# Antibody side chains at the surface of UPF0102 protein GX907_04390

The target is UPF0102 protein GX907_04390 from a Clostridiaceae bacterium: MSDGELSKRELGRYIEDQAIEILNQRGYILIQRNWWLRSYGEIDIIMAKDQVVCFVEVRGRRMATCTDIYGGAAASLSAEKRRRLRNLATVWLRRNRPDATAELLAFAAEHDSSGRIVNWELIPIM

The starting antibody Fv, numbered sequentially along each chain: VH: EVQLVQSGAEVKKPGASVKVSCKASGYAFHLLFSHWVRQAPGQGLEWMGRISTEDGETNYAQKFQGRVTMTRDTSISTAYMELSRLRSDDTAVYYCARFQLIYWGQGTLVTVSS VL: QSVLTQPPSVSEAPRQRVTISCSGSSSNIRWMTVHWYQQLPGKAPKLLIYYDNERAAGVSDRFSGSKSGTSASLAISGLQSEDEADYYCAAQLLNNNYWVFGGGTKLTVL

A model of the two together, with the target as the first chain:
Amino acid sequence: MSDGELSKRELGRYIEDQAIEILNQRGYILIQRNWWLRSYGEIDIIMAKDQVVCFVEVRGRRMATCTDIYGGAAASLSAEKRRRLRNLATVWLRRNRPDATAELLAFAAEHDSSGRIVNWELIPIM
Amino acid sequence: EVQLVQSGAEVKKPGASVKVSCKASGYAFHLLFSHWVRQAPGQGLEWMGRISTEDGETNYAQKFQGRVTMTRDTSISTAYMELSRLRSDDTAVYYCARFQLIYWGQGTLVTVSS
Amino acid sequence: QSVLTQPPSVSEAPRQRVTISCSGSSSNIRWMTVHWYQQLPGKAPKLLIYYDNERAAGVSDRFSGSKSGTSASLAISGLQSEDEADYYCAAQLLNNNYWVFGGGTKLTVL
């Protein structure tokens, strides 16, 4: 463990924890995290707001130097990943809240070298 | 790494006010809510309220509405809780907490006695 | 308005396993995540488990958390005399984002 620097796993956890805190301030409440469907995939965080279940994929990218080029964290979701997330959300809803309205969201974050989020955007997943 | 350091113990008379500070260390200053929790001797934990360090918006537990004031000074990463019109049953350890109550300060004993 | 209910006390023999429950008011505990704190006599509360089942740094794997339907549970295996403490659950309320604590559970190791 380095002095004052986070491992990749620790950094990912820290970014996810910050995303939960930011969303909580916007009225989202954590239901579950790291829900895993064996042999298929995982949903990072599942939150609720105003009777809507929100399935959130957290994407983090370190702030580039002065040469930011092509996409940010938001540009990283492929059509295959989006379809997989919709399928995972459908399974979770059938098991837990079959009558609920749902949204799929990407939390796109840029962070500094210490892992602090400096910019973020919440993006619907189509 | 988040560290929360609170001001020292206080002794107050009934009717006075107390103001407790909670300084967050370094690069953790961007945490959005600072919470306050108290514990009277031999009693359980009791959430008092929170303040958004971002915009200063506060939410207080009903029990403390009208007696508690929470403020912050973002320039020194410090949150404050002031409790007025103290009475003997306000004797307690007062804690600040952040990050959805994951990180806690060391506690500040406030003793109210005549 | 007992939002989070804990038994006032539990006891169990050394090296055995104990569970401490935290029950929500009728319909909503499955929608809330729960933290668990240990408070040793004369000490500040110490986070053990956050978000139902995440063990805090430095916490022994003898401690685990789970949630099922209408309640959350803290399990402590291999009980030791050092585990004698008060244990609190906490959760954020769904409708107003306020935090509440359970009343606490005193664990005695006989």
């Amino acid at each position: 463990m380095s002095d004052g620097e986070l491992s990749k796993r620790e950094l990912g956890r820290y970014i996810e924890d910050q995303a939960i805190e930011i969303l909580n301030q916007r009225g989202y409440i954590l239901i579950q995290r790291n829900w895993w469907l064996r042999s298929y995939g995982e949903i990072d965080i599942i939150m609720a707001k105003d009777q809507v279940v929100c399935f959130v994929e957290v994407r983090g990218r370190r702030m580039a130097t002065c040469t930011d080029i092509y996409g940010g964290a938001a540009a990283s979701l492929s059509a295959e990943k989006r379809r997989r997330l919709r399928n995972l959300a459908t399974v979770w809803l059938r098991r837990n809240r079959p009558d609920a309205t749902a949204e799929l969201l990407a939390f796109a974050a840029e962070h500094d070298s210490s892992g602090r989020i400096v910019n973020w955007e919440l993006i619907p997943i189509m | 790494e988040v560290q929360l350091v609170q001001s020292g113990a206080e002794v107050k008379k009934p009717g006075a006010s107390v103001k407790v500070s909670c300084k967050a260390s370094g690069y953790a200053f961007h945490l959005l809510f600072s919470h306050w929790v108290r514990q009277a001797p031999g009693q359980g934990l009791e959430w008092m309220g929170r303040i958004s360090t971002e915009d200063g918006e506060t939410n207080y537990a009903q029990k403390f509405q009208g007696r508690v004031t929470m403020t912050r000074d973002t320039s020194i990463s410090t949150a404050y809780m002031e409790l007025s019109r103290l009475r003997s049953d306000d004797t307690a350890v007062y804690y600040c907490a952040r990050f959805q109550l994951i990180y806690w300060g060391q506690g500040t004993l406030v003793t109210v006695s005549s | 308005q007992s939002v989070l209910t804990q038994p006032p006390s539990v006891s169990e023999a050394p090296r055995q396993r104990v569970t401490i429950s935290c029950s929500g008011s009728s319909s909503n505990i499955r929608w809330m995540t729960v933290h668990w704190y240990q408070q040793l006599p004369g000490k500040a509360p110490k986070l053990l488990i956050y978000y139902d089942n995440e063990r805090a740094a430095g916490v022994s794997d003898r401690f685990s958390g789970s949630k099922s339907g209408t309640s959350a549970s803290l399990a402590i295996s291999g009980l030791q005399s050092e585990d004698e403490a008060d244990y609190y659950c906490a959760a954020q309320l769904l409708n107003n984002n306020y935090w509440v604590f359970g009343g606490g559970t005193k664990l005695t190791v006989l």

All structures and outcomes here are computed by comparing predicted interfaces, and none is measured.

## The light-chain CDR-L1 and CDR-L2 loops

The first candidate is light R30N+Y51R. Predicted verdict: a large loss. Light Arg30 originally hydrogen-bonds to target Asn96, while light Tyr51 rests against target Ile20, Leu30 and Arg33. The variant cannot be placed reliably. A shorter reach at 30 or a positive charge beside target Arg33 could be responsible.

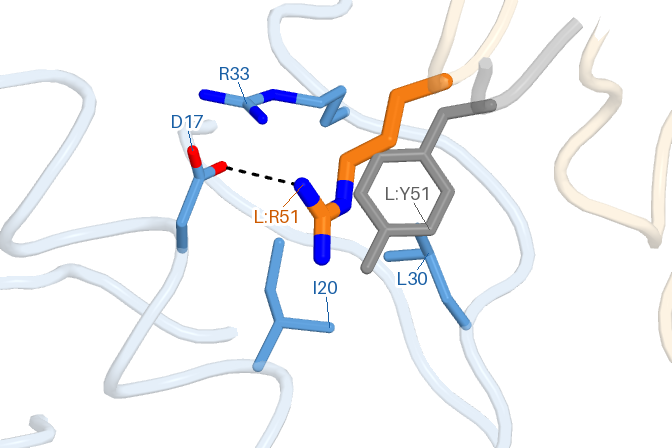
Light Y51R, with the old side chain gray, the new one orange, and target Asp17, Ile20, Leu30 and Arg33 blue. Throughout, dashed lines are the polar contacts of just the one model drawn; the description keeps to bonds found in a majority of the models.

It seems that light T33I+D52E binds much less strongly than the best design so far, as modelled. Light Thr33 lies against Leu30 and Ile31 on a target strand, and light Asp52 grazes Ile31. Both replacements add bulk and may crowd the strand, but no dependable pose emerges to check this.

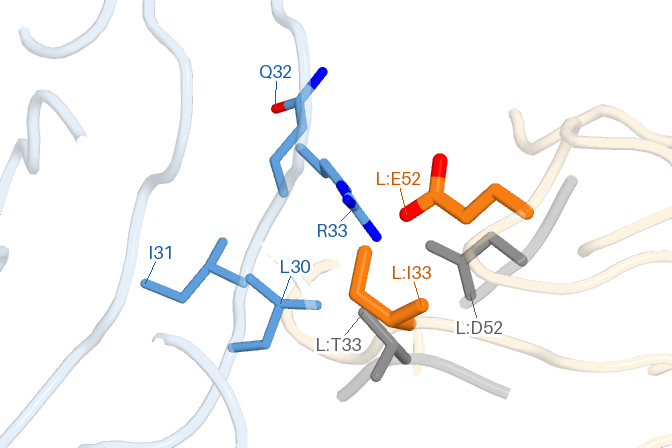
Light T33I+D52E near target Leu30, Ile31, Gln32 and Arg33.

## The heavy-chain loops and the target helix

With heavy L32F+F99Y, predicted recognition is poorer. Leu32 in CDR-H1 covers target Glu21, Ile22 and Gln25, and Phe99 in CDR-H3 covers Tyr14, Asp17 and Gln18 on the same helix. The variant's placement is uncertain, so its contacts offer no explanation.

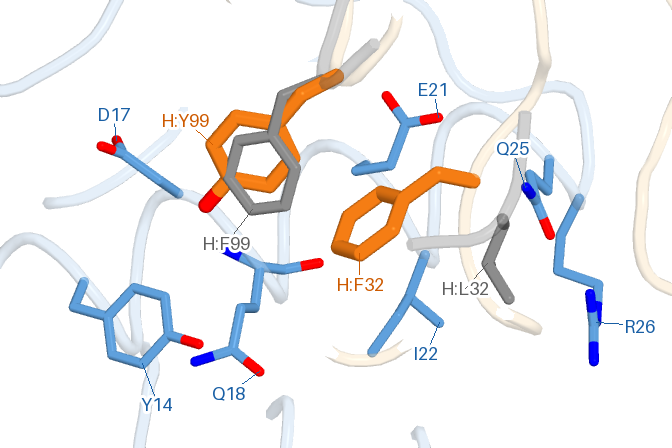
Heavy L32F+F99Y along target Tyr14, Asp17, Gln18, Glu21, Ile22 and Gln25.

My read on heavy H30W+E54Q with light W31Y: probably a large loss in predicted affinity. Heavy His30 hydrogen-bonds to target Gln18 and touches Arg116, heavy Glu54 brushes target Gln25, and light Trp31 leans on target Arg97. The variant has no trustworthy pose, and the three effects cannot be separated.

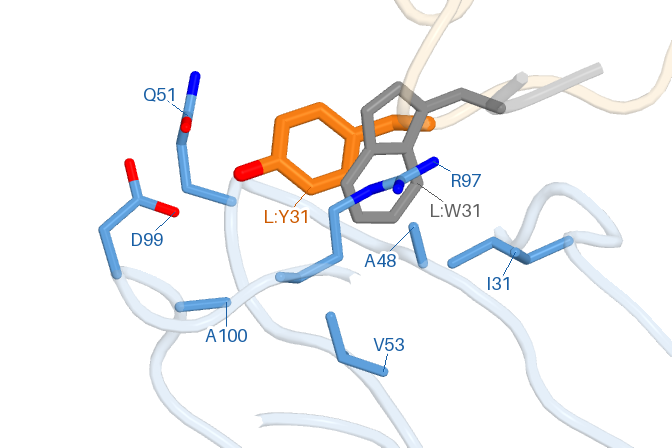
Light W31Y with target residues including Ile31 and Arg97.

Next is heavy F33Y+F99Y. Predicted verdict: a large loss. Heavy Phe33 touches target Gln25 and makes a backbone hydrogen bond to Glu21. Each replacement adds a hydroxyl, which is costly to bury without a partner. That is only a possible cause, since the complex is again unresolved.

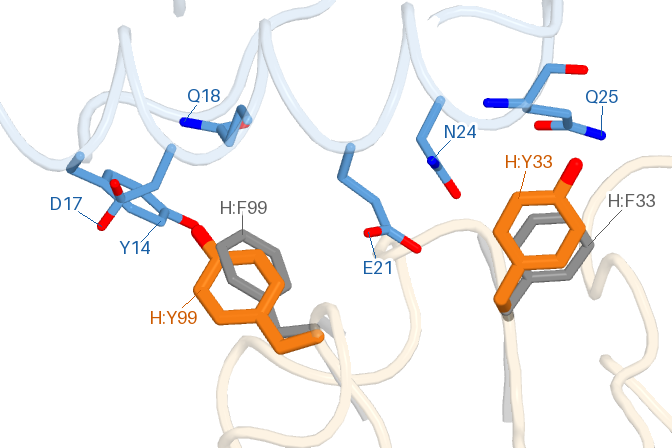
Heavy F33Y+F99Y near target Tyr14, Asp17, Gln18, Glu21, Asn24 and Gln25.

Heavy L32F alone is predicted to bind less strongly than the best design so far. The ring keeps target Glu21 and Ile22 and trades Gln25 for Gln18, while heavy Gln100 gains hydrogen bonds to target Glu21 and Asn24. These contacts do not explain the loss.

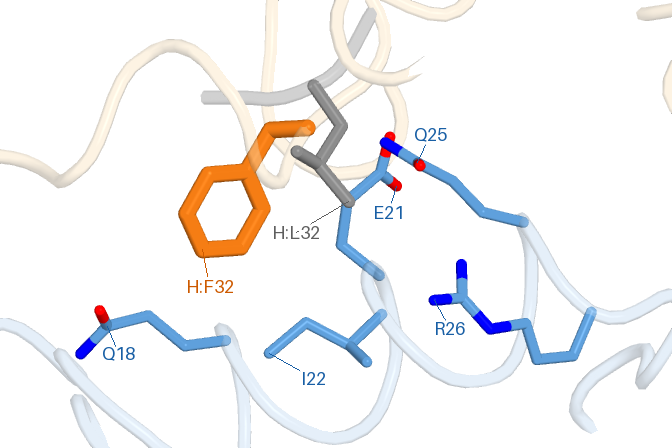
Heavy L32F beside target Gln18, Glu21, Ile22, Gln25 and Arg26.

In the heavy E54H variant, predicted recognition is poorer, and the pose is uncertain. Glu54 in CDR-H2 only skims target Gln25, but target Arg26 is nearby. Removing the negative charge may sacrifice a useful attraction.

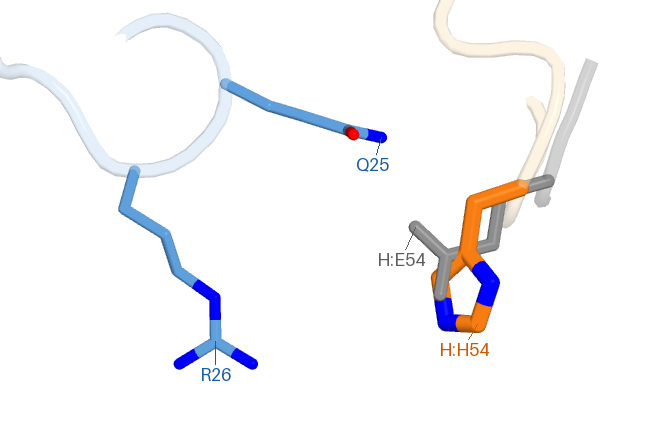
Heavy E54H near target Gln25 and Arg26.

## CDR-H1 and the light-chain loops facing the target strand

My read on heavy L31F with light N97Q: probably a gain in predicted affinity. Heavy Leu31 has no stable contact, whereas Phe31 just reaches target Glu21. In CDR-L3, the longer Gln97 adds target Gly27 to Asn97's faint contacts with Asn24 and Ile29. Extra reach may help at either site. Both replacements are carried forward.

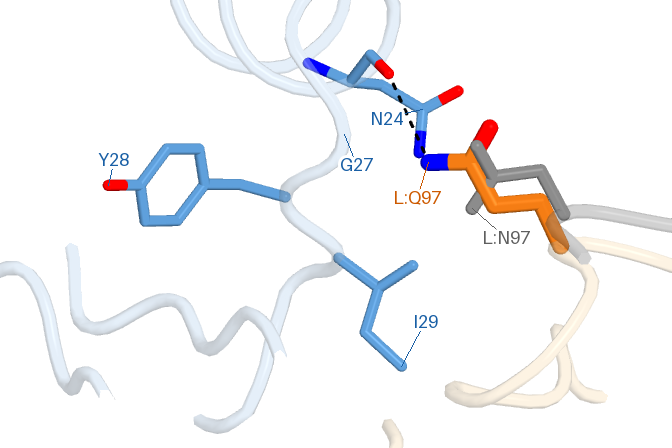
Light N97Q beside target Asn24, Gly27, Tyr28 and Ile29.

The next candidate pairs heavy H30Y with light T33I. Predicted verdict: a loss. Heavy His30 now lacks a steady partner, and Tyr30 reaches target Arg116. Light Ile33 adds target Gln32 but loses Thr33's backbone hydrogen bond to Leu30. Heavy Asp55 gains a bond to target Gln25, yet heavy Phe99 leaves target Gln18 and light Tyr51 leaves target Ile20. The added bulk may disturb the wider fit.

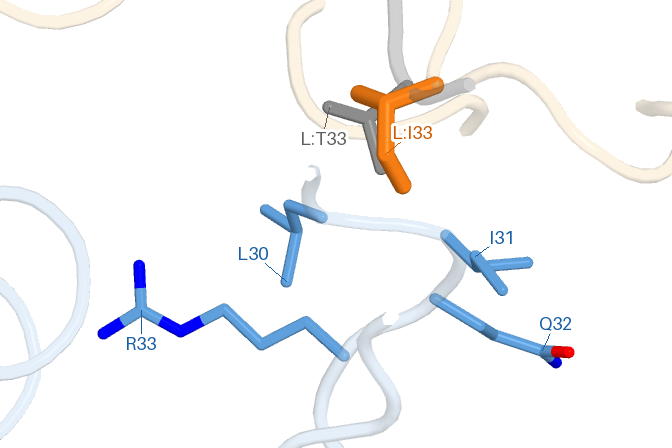
Light T33I against target Leu30, Ile31, Gln32 and Arg33.

Light W31D+M32V is expected to bind much less strongly than the best design so far. Light Trp31 spreads across target Ile31, Asn96 and Arg97, while light Met32 grazes Leu30 and Ile31. A small, charged aspartate plausibly cannot replace that broad ring, although the variant yields no reliable pose.

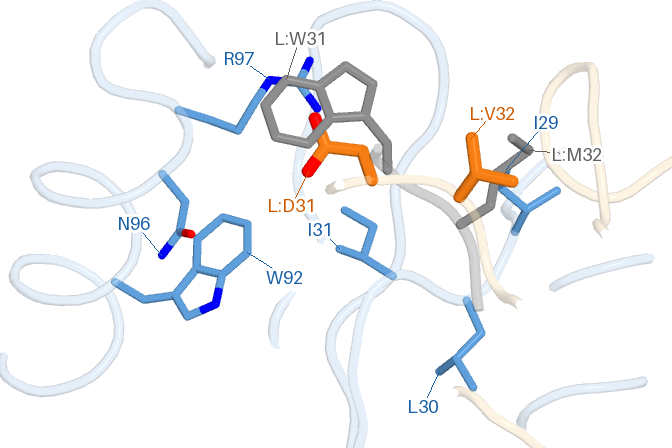
Light W31D+M32V laid onto the earlier design's pose, near target Ile29, Leu30, Ile31, Trp92, Asn96 and Arg97.

## The CDR-H2, CDR-L2, CDR-H3 and CDR-H1 contacts

In the heavy S52N variant, predicted recognition is far better. Ser52 only brushes target Gln25, and Asn52 has no persistent contact. Elsewhere, light Arg30 bonds to target Asn96 and light Gln97 to the backbone of target Tyr28. The benefit may be indirect, perhaps through the shape of CDR-H2. This becomes the best design so far.

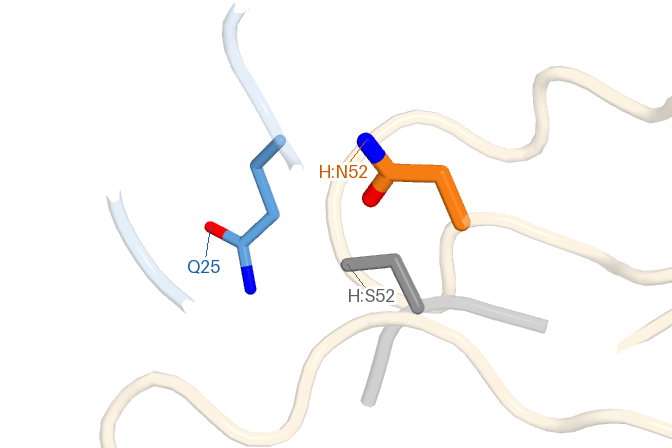
Heavy S52N near target Gln25.

My read on light Y50K+Y51F: probably no real difference in predicted affinity. Framework Tyr50 hydrogen-bonds to target Asp17, whereas Lys50 drops that bond and puts a positive charge near target Arg13. Phe51 keeps target Leu30 and Arg33 but loses Ile20. The pose shifts, and new contacts from heavy His30 and Phe31 may offset those lost by heavy Phe99 and Gln100. The pair is not kept.

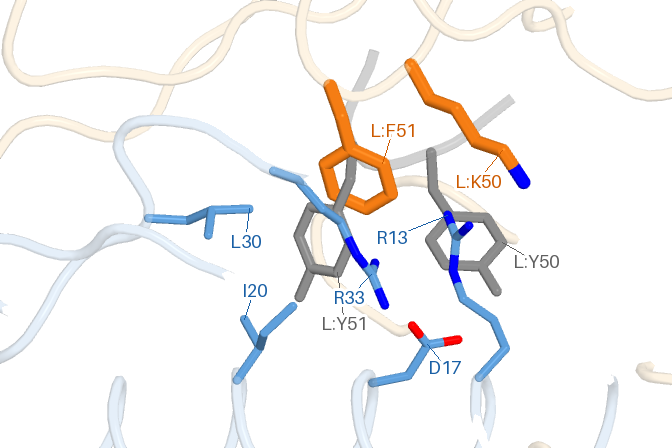
Light Y50K+Y51F near target Arg13, Asp17, Ile20, Leu30 and Arg33.

Next is heavy L32F+F99G+Q100T. Predicted verdict: a gain. Where Leu32 has only faint contacts, Phe32 covers target Gln18, Glu21 and Ile22. Gly99 gives up Phe99's broad contact with the helix, and Thr100 touches target Glu21 and Asn24 without Gln100's hydrogen bonds. Heavy Phe31 now reaches target Ile117, Val118 and Trp120, though CDR-L3 loses some contacts.

L32F alone was unfavorable in the starting design, so its setting seems to matter. A smaller CDR-H3 may make room for CDR-H1 to settle. All three replacements are carried forward.

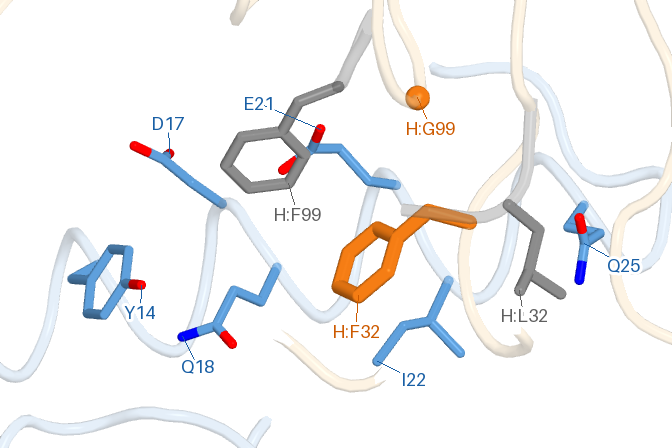
Heavy L32F+F99G along target Tyr14, Asp17, Gln18, Glu21, Ile22 and Gln25.

Heavy F33L seems, as modelled, to bind about as strongly as the best design so far. Leucine preserves the contacts with target Asn24 and Gln25 and the backbone bond to Gln25, suggesting that a ring is unnecessary. Light Glu54 loses its bond to target Asn34. Heavy Phe33 stays.

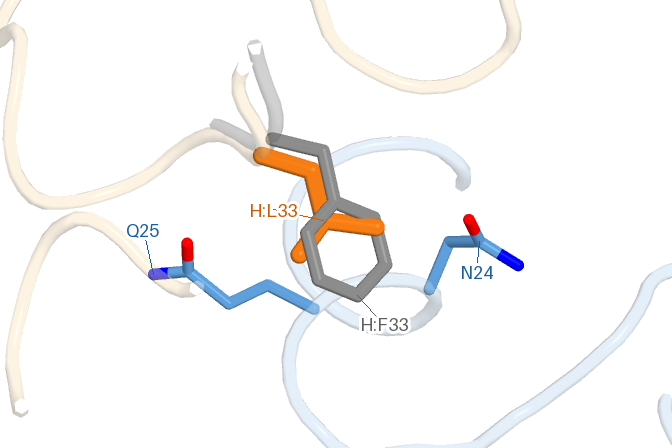
Heavy F33L beside target Asn24 and Gln25.

## The whole interface

The overall best design carries heavy L31F+L32F+S52N+F99G+Q100T and light N97Q. Its interface is confidently modelled, and it is predicted to bind far better than the starting design.

Its sequence is: VH: EVQLVQSGAEVKKPGASVKVSCKASGYAFHFFFSHWVRQAPGQGLEWMGRINTEDGETNYAQKFQGRVTMTRDTSISTAYMELSRLRSDDTAVYYCARGTLIYWGQGTLVTVSS VL: QSVLTQPPSVSEAPRQRVTISCSGSSSNIRWMTVHWYQQLPGKAPKLLIYYDNERAAGVSDRFSGSKSGTSASLAISGLQSEDEADYYCAAQLLNNQYWVFGGGTKLTVL

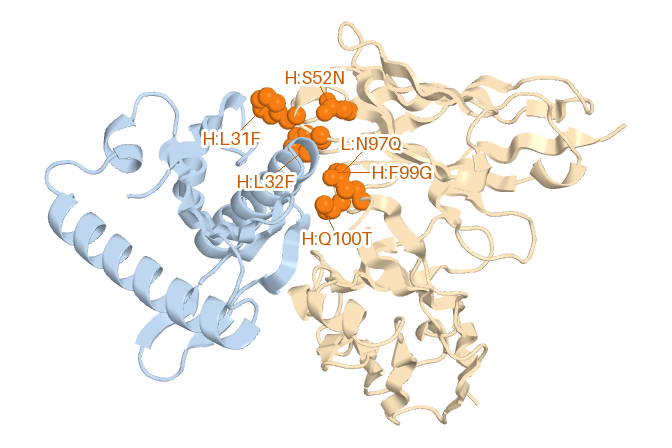
The final complex, with the target pale blue, the binder pale orange and side chains that differ from the start as orange spheres.

The predictions favor phenylalanines at heavy 31 and 32, covering target Ile22, Ile117, Val118 and Trp120, together with small residues at heavy 99 and 100. They also favor asparagine at heavy 52, while heavy 33 accepts phenylalanine or leucine. Target Gln25 is a hydrogen-bonding hub for CDR-H1 and CDR-H2.

Charges are matched around this core. Heavy Glu54 pairs with target Arg26, heavy Arg98 with target Glu21, and light Glu54 with target Arg13 and Arg33. On the light chain, Arg30 and Trp31 meet target Asn96, Thr33 and Tyr51 cover target Leu30, and CDR-L3 surrounds target Ile29.

The predictions disfavor histidine at heavy 54, and heavy L32F on its own in the starting design. Tyrosine at heavy 99, isoleucine at light 33, larger rings at heavy 30, arginine at light 51 and replacing light Arg30 or Trp31 also warrant caution, though each was tried only in combination.